Engineer: How does an antibody grip a helical surface crowded with glutamates and arginines, where charges of both signs need partners? The target is an XRE family transcriptional regulator from Bacillota, possibly just one domain of it.

Target sequence: MEIKDILSRIGFVRNQANLSARELSGRMGMSPQYMAQVESGRIVLTVEKLLEILEICNFPIDRFFSPDINDYNVDKELEKLINALSTEKKKHIIEFIKN

Starting Fv: VH: EVKLHQSGAELVNPGASVKISCKAPGYSFADQFIEWVKQRPGHGLEWIGEIFPGSGRTNYNEKFKDKATFTADTSSNTAYMQLSSLTSDDSAVYYCAKGRMTYWGQGTTVTVSS VL: DIELTQSPSSMYASLGERVTITCKASQDIIISLNWFQQKPGKSPKTLIYHISKLVDGVPSRFSGSGSGQDYSLIISSLEFEDMGIYYCLQYAGRGITFGGGTKLELK

A model of the two together, with the target as the first chain:
């Protein structure tokens, strides 16, 4: 995984949180251009700022470094629907998937 | 010291509306979220929501979505919160804040008469 | 939503004493946790941001620590001016939430 891949993933994460580059920059207390400059590679991103970005965007750090990051939206929707189910319905889904 | 300047105390009747102002000095007003917070004695602090003045984007705490309305005027560097259909539960001190909750206004006391 | 539980809800301490106030989160926080002080009739004053970073102008006797779900504000040697109510807050993800506060009074 190269730095350019990390910067591309930051753009994906921000878009999943439905934040413009200026909005995320403002949330972080940075200049309005900060996120655009980070995502284009014009300025160096610190680990602290990456952690802040992931937290603001409510994106799990383990998923950020996962090779299957593109499955995040499907996985999140599935988890939400499953968590809303009764234990009995969860058991029925488990049996469905097994068969 | 950077401080936000809020409008003065309000004494209002039940069922009325009130509009609180928050002036945030500086040319970057349009590009910073303005947060609104309610504080009642014995109830702690509650986040009401926020506005991004440059786009007009708002986010409301679900508890306050039918109570509060945010607007902003970038030409005057002023954010506004309107509280509608006031009841005694709305009597509180209201704060605006910015900069990841680092800079706070002085607070605006709203008292809803009985 | 991340719930924050502070303890104690109130305490007495003597001048020069080391004071520890805790804040427990309902889920992990990575960096976006602040501490602030509020004196009666005054607006909040932020002391610590990003868990442990001291705001400029705040005395060095204040410090913050913690990780995961467990966070602390420490006053290394209590001074008279430190009386008031202390709050944690988080701004991770959607919505901002606050601890219930800790009232610190002189013994």
């Amino acid at each position: 995984m190269e730095i350019k891949d990390i910067l591309s993933r930051i753009g994906f994460v921000r878009n999943q949180a439905n934040l413009s580059a200026r909005e995320l920059s403002g949330r972080m207390g940075m200049s309005p251009q900060y996120m655009a400059q980070v995502e284009s590679g014009r300025i160096v991103l610190t680990v602290e700022k990456l952690l802040e970005i992931l937290e603001i965007c409510n994106f799990p750090i383990d998923r950020f470094f996962s090779p299957d990051i593109n499955d995040y939206n499907v996985d999140k929707e599935l988890e939400k629907l499953i968590n809303a189910l009764s234990t009995e319905k969860k058991k029925h889904i488990i049996e469905f998937i097994k068969n | 010291e950077v401080k936000l300047h809020q409008s003065g105390a309000e004494l209002v009747n039940p069922g009325a509306s009130v509009k609180i102002s928050c002036k945030a000095p500086g040319y970057s007003f349009a590009d910073q979220f303005i947060e609104w917070v309610k504080q009642r004695p014995g109830h702690g602090l509650e986040w009401i929501g926020e506005i991004f003045p440059g786009s007009g984007r708002t986010n409301y705490n679900e508890k306050f979505k039918d109570k509060a309305t945010f607007t902003a005027d970038t030409s005057s560097n002023t954010a506004y919160m309107q509280l509608s259909s006031l009841t005694s539960d709305d009597s509180a001190v209201y704060y605006c804040a910015k900069g990841r909750m680092t800079y706070w206004g002085q607070g605006t006391t709203v008292t809803v008469s009985s | 939503d991340i719930e924050l539980t502070q303890s104690p809800s109130s305490m007495y301490a003597s001048l020069g004493e080391r004071v520890t106030i805790t804040c427990k989160a309902s889920q992990d926080i990575i960096i976006s946790l602040n501490w602030f002080q509020q004196k009666p009739g005054k607006s909040p004053k932020t002391l610590i941001y990003h868990i442990s970073k001291l705001v400029d102008g705040v005395p060095s006797r204040f410090s913050g620590s913690g990780s995961g779900q467990d966070y602390s504000l420490i006053i290394s040697s209590l001074e008279f001016e430190d009386m008031g109510i202390y709050y944690c807050l988080q701004y991770a993800g959607r919505g901002i939430t606050f601890g219930g506060g800790t009232k610190l009074e002189l013994k």

Analyst: Structures and outcomes here are all computed, so each effect on binding reflects how a predicted interface is judged. H: and L: mark the heavy and light chains, each numbered sequentially, and unprefixed residues are the target's. Initially the heavy chain faces Arg22, Glu23 and Arg27, while the light chain meets Glu48, Glu52 and Glu55. The best design so far is the template for each step.

Engineer: What do H:F52R, L:S32R and L:K53H do?

Analyst: The design ranks far worse. In the template, H:Phe52 lies against Arg22 and Glu23, L:Ser32 hydrogen-bonds to Glu55, and L:Lys53 pairs with Glu48. The variant has no reliable pose, so its contacts are unknown.

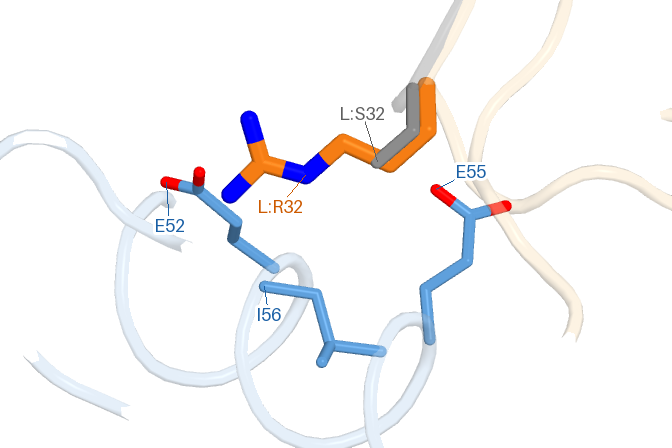
L:S32R overlaid on the template's pose near Glu52, Glu55 and Ile56, with old side chains gray, new ones orange and target residues blue. Each close-up shows one of several predicted models, with close polar atoms joined by dashes; the text follows the consensus of the predictions, so the two can differ.

Engineer: And H:F52Y, H:R57K and L:S32D?

Analyst: Predicted binding is far worse, again without a dependable pose. H:Arg57 normally engages Glu23 and the Asn18 backbone. L:Asp32 might repel Glu55, but no substitution is isolated.

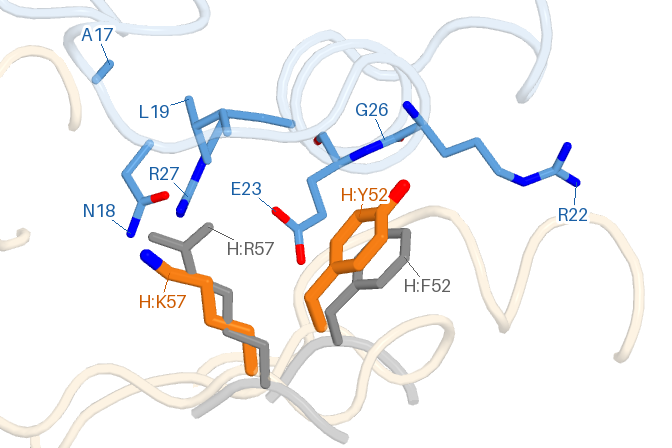
H:R57K and H:F52Y overlaid on the template's pose near Asn18, Arg22 and Glu23.

Engineer: What about L:Y91R, in CDR-L3?

Analyst: It ranks better and becomes the template. The tyrosine has no stable contact, whereas the arginine rests against Arg27, and H:Arg57 gains packing on Leu19. Added contact may outweigh the repulsion between arginines, though that explanation is incomplete.

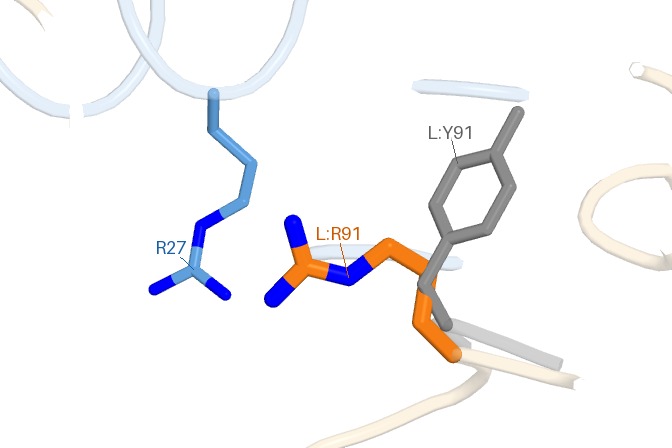
L:Y91R beside Arg27.

Engineer: And L:I31H, in CDR-L1?

Analyst: That is predicted to bind worse. Histidine keeps the backbone hydrogen bond to Glu55 but packs there instead of on Glu48 and Glu52. Losing cover over that stretch of helix may be the cost.

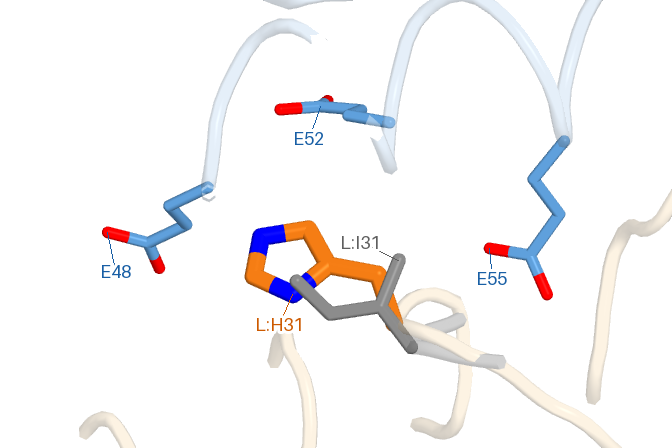
L:I31H with Glu48, Glu52 and Glu55.

Engineer: How do H:D31G, H:E50P and L:G93R fare?

Analyst: They rank far worse. The salt bridges from H:Asp31 to Arg22 and H:Glu50 to Arg27 vanish. L:Arg93 trades a backbone bond with Glu55 for contacts with Asn58, apparently too little compensation.

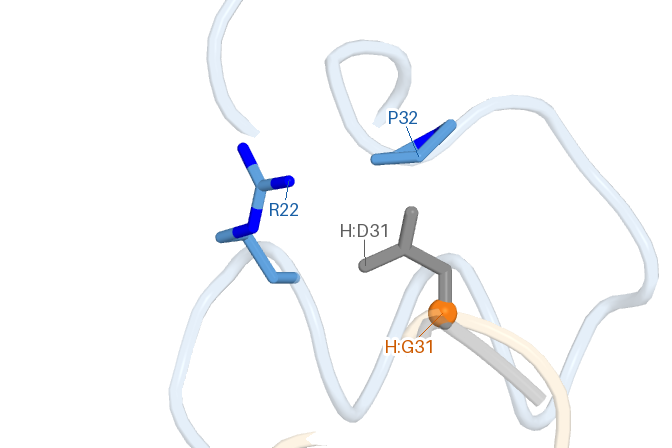
H:D31G near Arg22 and Pro32.

Engineer: And H:D31G alone?

Analyst: It ranks worse, though less severely. Glycine only grazes Arg22 and Pro32, where aspartate supplies a salt bridge and packing. This CDR-H1 acid seems useful in itself.

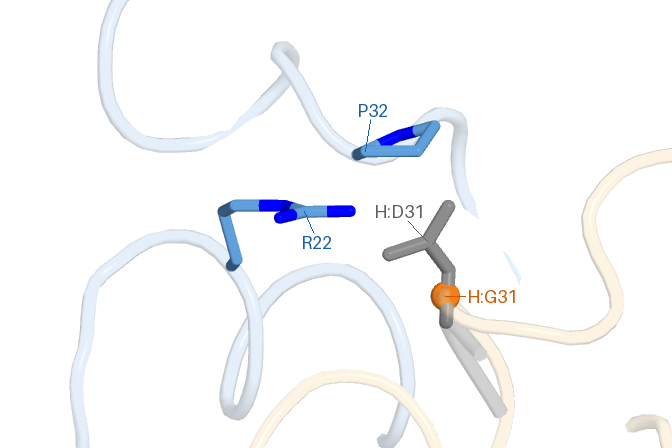
The single substitution H:D31G beside Arg22 and Pro32.

Engineer: What about H:R57P, H:N59P and L:I29V?

Analyst: The prediction is far worse, with no trustworthy pose. H:Asn59 and L:Ile29 hardly reach the target, but proline cannot reproduce H:Arg57's bonds to Asn18 and Glu23. Two prolines might also distort CDR-H2.

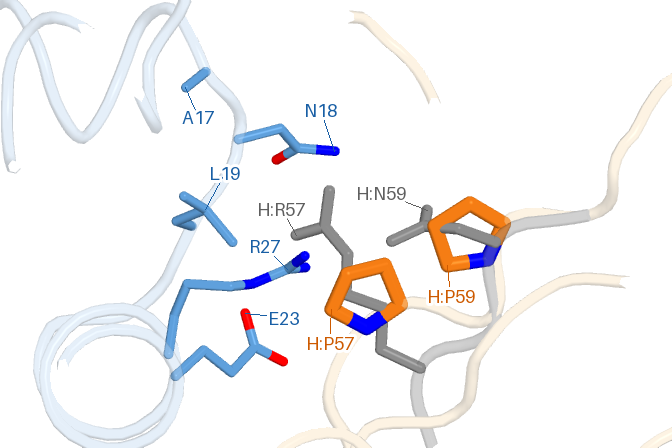
H:R57P and H:N59P overlaid on the template's pose near Asn18, Glu23 and Arg27.

Engineer: Suppose we combine L:I31Y, L:S32G and the reversion L:R91Y?

Analyst: The ranking is essentially unchanged, and the template stays. L:Tyr31 adds Leu51 to its packing on Glu48 and Glu52. L:Gly32 keeps only the backbone bond to Glu55, and L:Tyr91 leaves Arg27. Gains and losses may cancel.

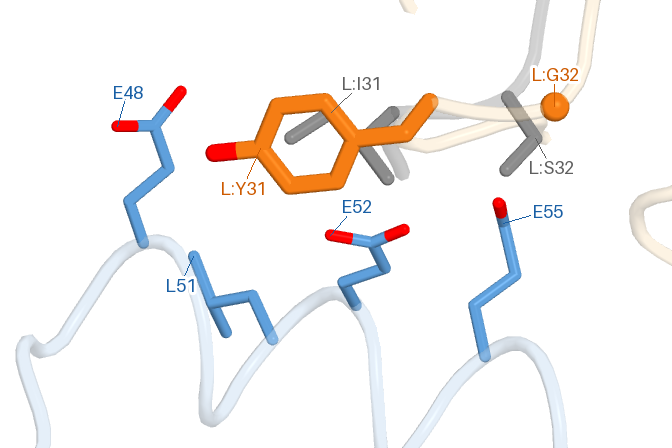
L:I31Y and L:S32G along Glu48, Leu51, Glu52 and Glu55.

Engineer: And H:S55N, L:I31L and L:S32L?

Analyst: This set is predicted to bind better and carries forward. H:Asn55 preserves the hydrogen bond to Glu23, and L:Leu31 still packs on Glu52, though not Glu48. L:Leu32 exchanges serine's side-chain hydrogen bond for packing on Glu55 and Ile56, while both leucines retain backbone bonds to Glu55. Extra nonpolar contact plausibly helps, but the credit is shared.

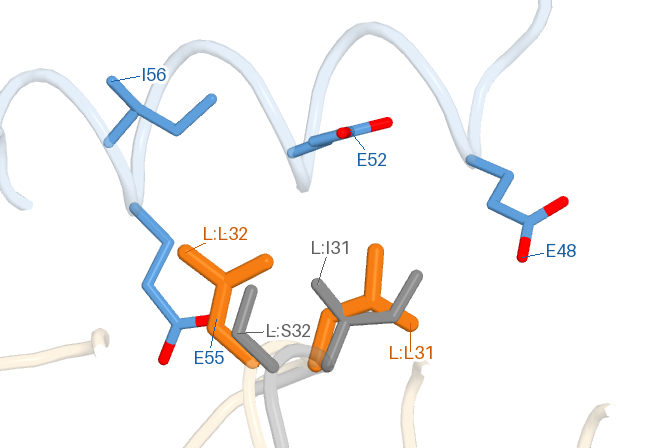
L:I31L and L:S32L with Glu48, Glu52, Glu55 and Ile56.

Engineer: What follows from H:N55F, H:R57F and L:A92G?

Analyst: A worse ranking. Both rings lie against Glu23, but its hydrogen bond and salt bridge disappear, as does the bond to Asn18. L:Gly92 scarcely meets Glu55, and H:Glu35 loses its pairing with Arg27. Packing seems a poor replacement for these polar partners.

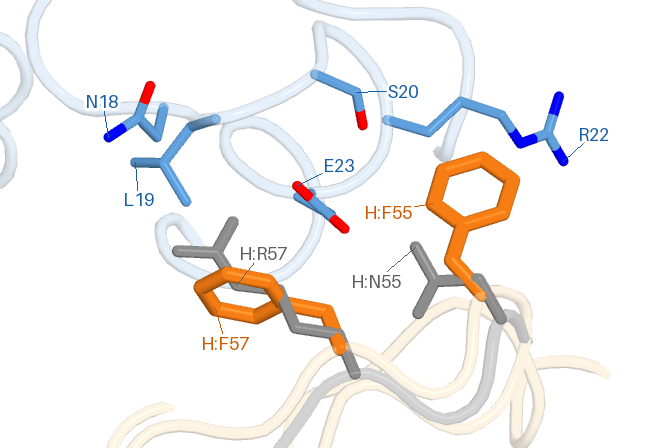
H:R57F and H:N55F near Asn18, Arg22 and Glu23.

Engineer: And H:F33I, H:N55H and L:L31M?

Analyst: They rank far worse, and the pose is too uncertain to read. The template's H:Phe33 spans Glu23 and Arg27, which isoleucine may not manage, but the changes facing Glu23 and Glu52 could also contribute.

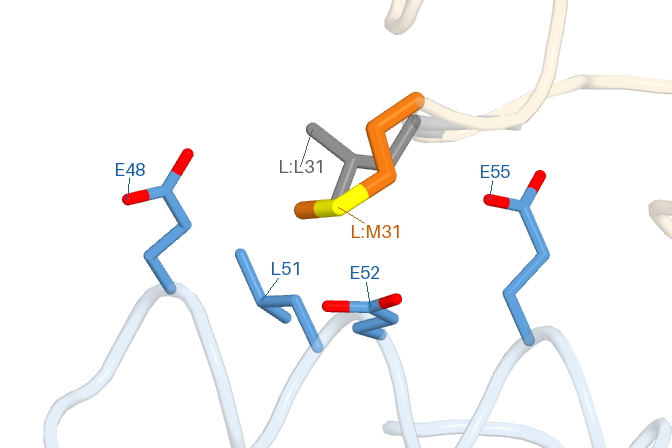
L:L31M overlaid on the template's pose near Glu48, Leu51, Glu52 and Glu55.

Engineer: What about H:R57K, L:V55I and L:A92G?

Analyst: Predicted binding improves, making this the template. H:Lys57 keeps the bonds to Asn18 and Glu23, while L:Ile55, like valine, has no lasting contact. L:Gly92 gives up most of alanine's packing on Glu55. L:Arg91 now forms a salt bridge with Glu52 and a hydrogen bond to Arg27's backbone, without the close like charges. Glycine may let the loop settle, though nothing isolates it.

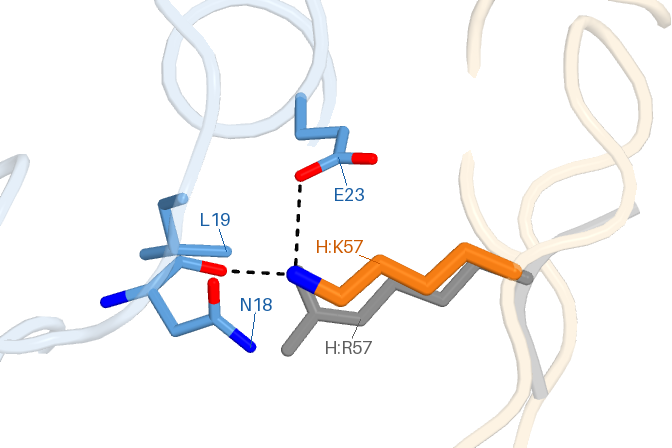
H:R57K with Asn18, Leu19 and Glu23.

Engineer: And H:K57R, L:I30V and L:G92W?

Analyst: This ranks worse. H:Arg57 and L:Val30 preserve their predecessors' contacts, and L:Trp92 finds no steady partner. L:Arg91 loses both of its bonds and sits near Arg27's charge again, while H:Arg100 pairs with Glu52. The bulky ring may unsettle CDR-L3.

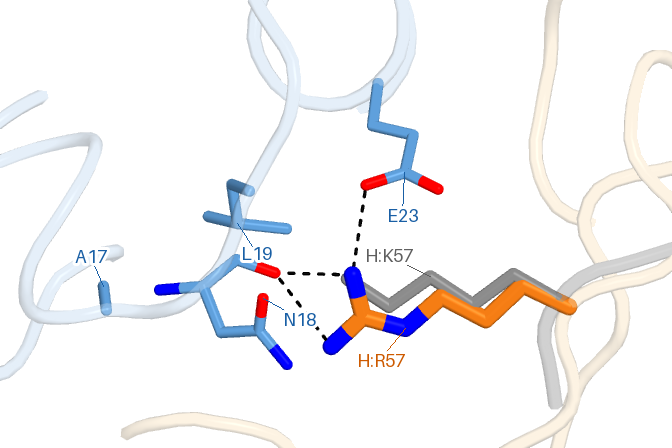
H:K57R near Asn18, Leu19 and Glu23.

Engineer: How about H:F52Y, L:I30L and L:G93S?

Analyst: The variant is predicted to bind worse. H:Tyr52 adds a hydrogen bond to Arg22's backbone, but L:Leu30 loses Leu51, and L:Ser93 swaps the backbone bond with Glu55 for packing on Asn58. L:Arg91 also loses its bonds. The light-chain losses probably dominate.

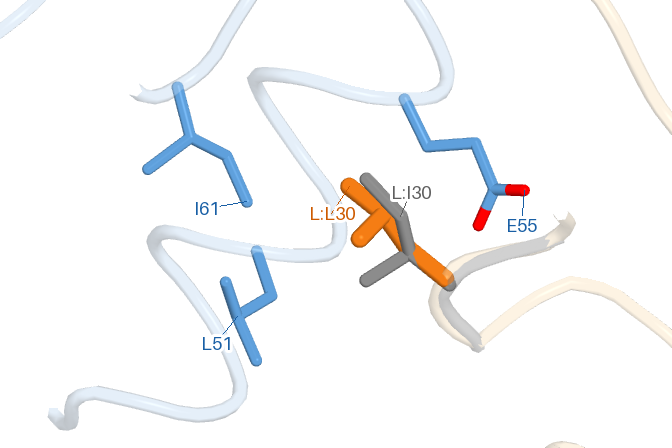
L:I30L with Leu51, Glu55 and Ile61.

Engineer: And H:N55L, L:L32G and L:G93A?

Analyst: The ranking is far worse. H:Leu55 packs on Glu23 but cannot hydrogen-bond to it through its side chain. L:Gly32 loses leucine's hold on Glu52, Glu55 and Ile56, L:Ala93 shifts from Glu55 to Asn58, and L:Arg91's bonds break. An earlier L:Gly32 design holds its rank, so the combination may matter.

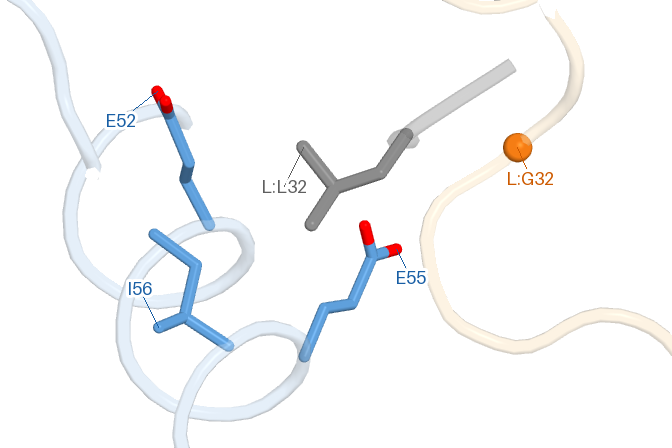
L:L32G near Glu52, Glu55 and Ile56.

Engineer: What about H:D31R, H:F52Q and L:I30L?

Analyst: Binding is predicted to be far worse, and no convincing pose emerges. H:Arg31 would replace Arg22's acidic partner with a like charge. Packing on Glu23 and Leu51 is also at risk, so the cause stays open.

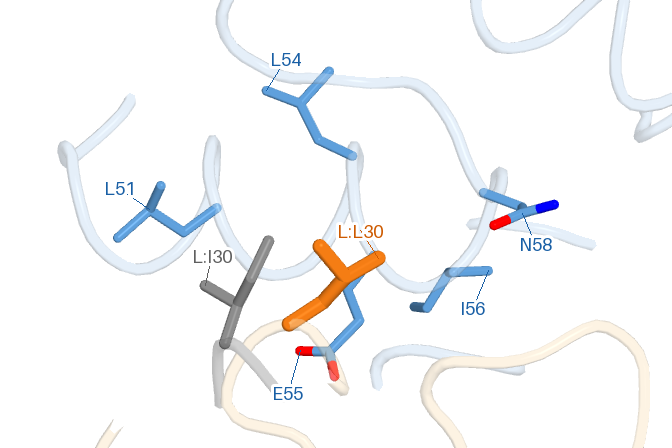
L:I30L overlaid on the template's pose near Leu51, Glu55 and Ile56.

Engineer: Which design is best overall?

Analyst: The one carrying H:S55N, H:R57K, L:I31L, L:S32L, L:V55I, L:Y91R and L:A92G. It ranks far better than the start, and its interface is confidently predicted.

Final Fv: VH: EVKLHQSGAELVNPGASVKISCKAPGYSFADQFIEWVKQRPGHGLEWIGEIFPGNGKTNYNEKFKDKATFTADTSSNTAYMQLSSLTSDDSAVYYCAKGRMTYWGQGTTVTVSS VL: DIELTQSPSSMYASLGERVTITCKASQDIILLLNWFQQKPGKSPKTLIYHISKLIDGVPSRFSGSGSGQDYSLIISSLEFEDMGIYYCLQRGGRGITFGGGTKLELK

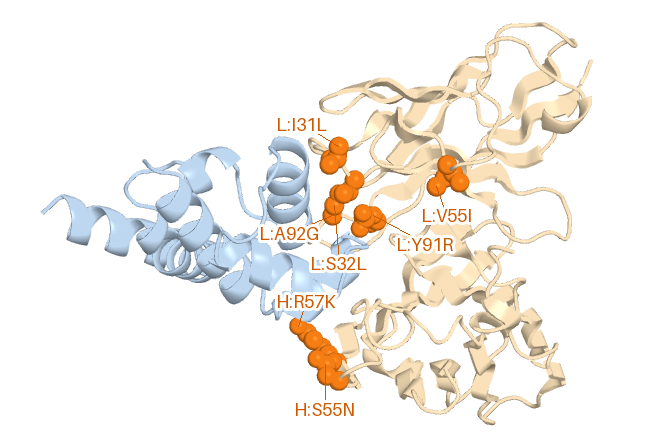
The final complex, with the target pale blue, the binder pale orange and side chains that differ from the start as orange spheres.

Engineer: So what does this target want?

Analyst: On the heavy chain, the predictions favor acids facing the arginines: H:Asp31 for Arg22, and H:Glu35 and H:Glu50 for Arg27. Glu23 suits a hydrogen-bond donor at H:55 and a cation at H:57, with H:Phe33 and H:Phe52 packed against it.

On the light chain, they favor aliphatic residues at L:30 to L:32, covering the helix from Glu48 to Ile56 while their backbones bond to Glu55. L:Lys53 and L:Arg91 pair with Glu48 and Glu52, and glycines suit L:92 and L:93.

They disfavor removing the acid at H:31 or placing histidine at L:31. Less certainly, since those substitutions come in groups, they argue against prolines in CDR-H2, nonpolar replacements for Glu23's polar partners, and extra bulk at L:92 or L:93.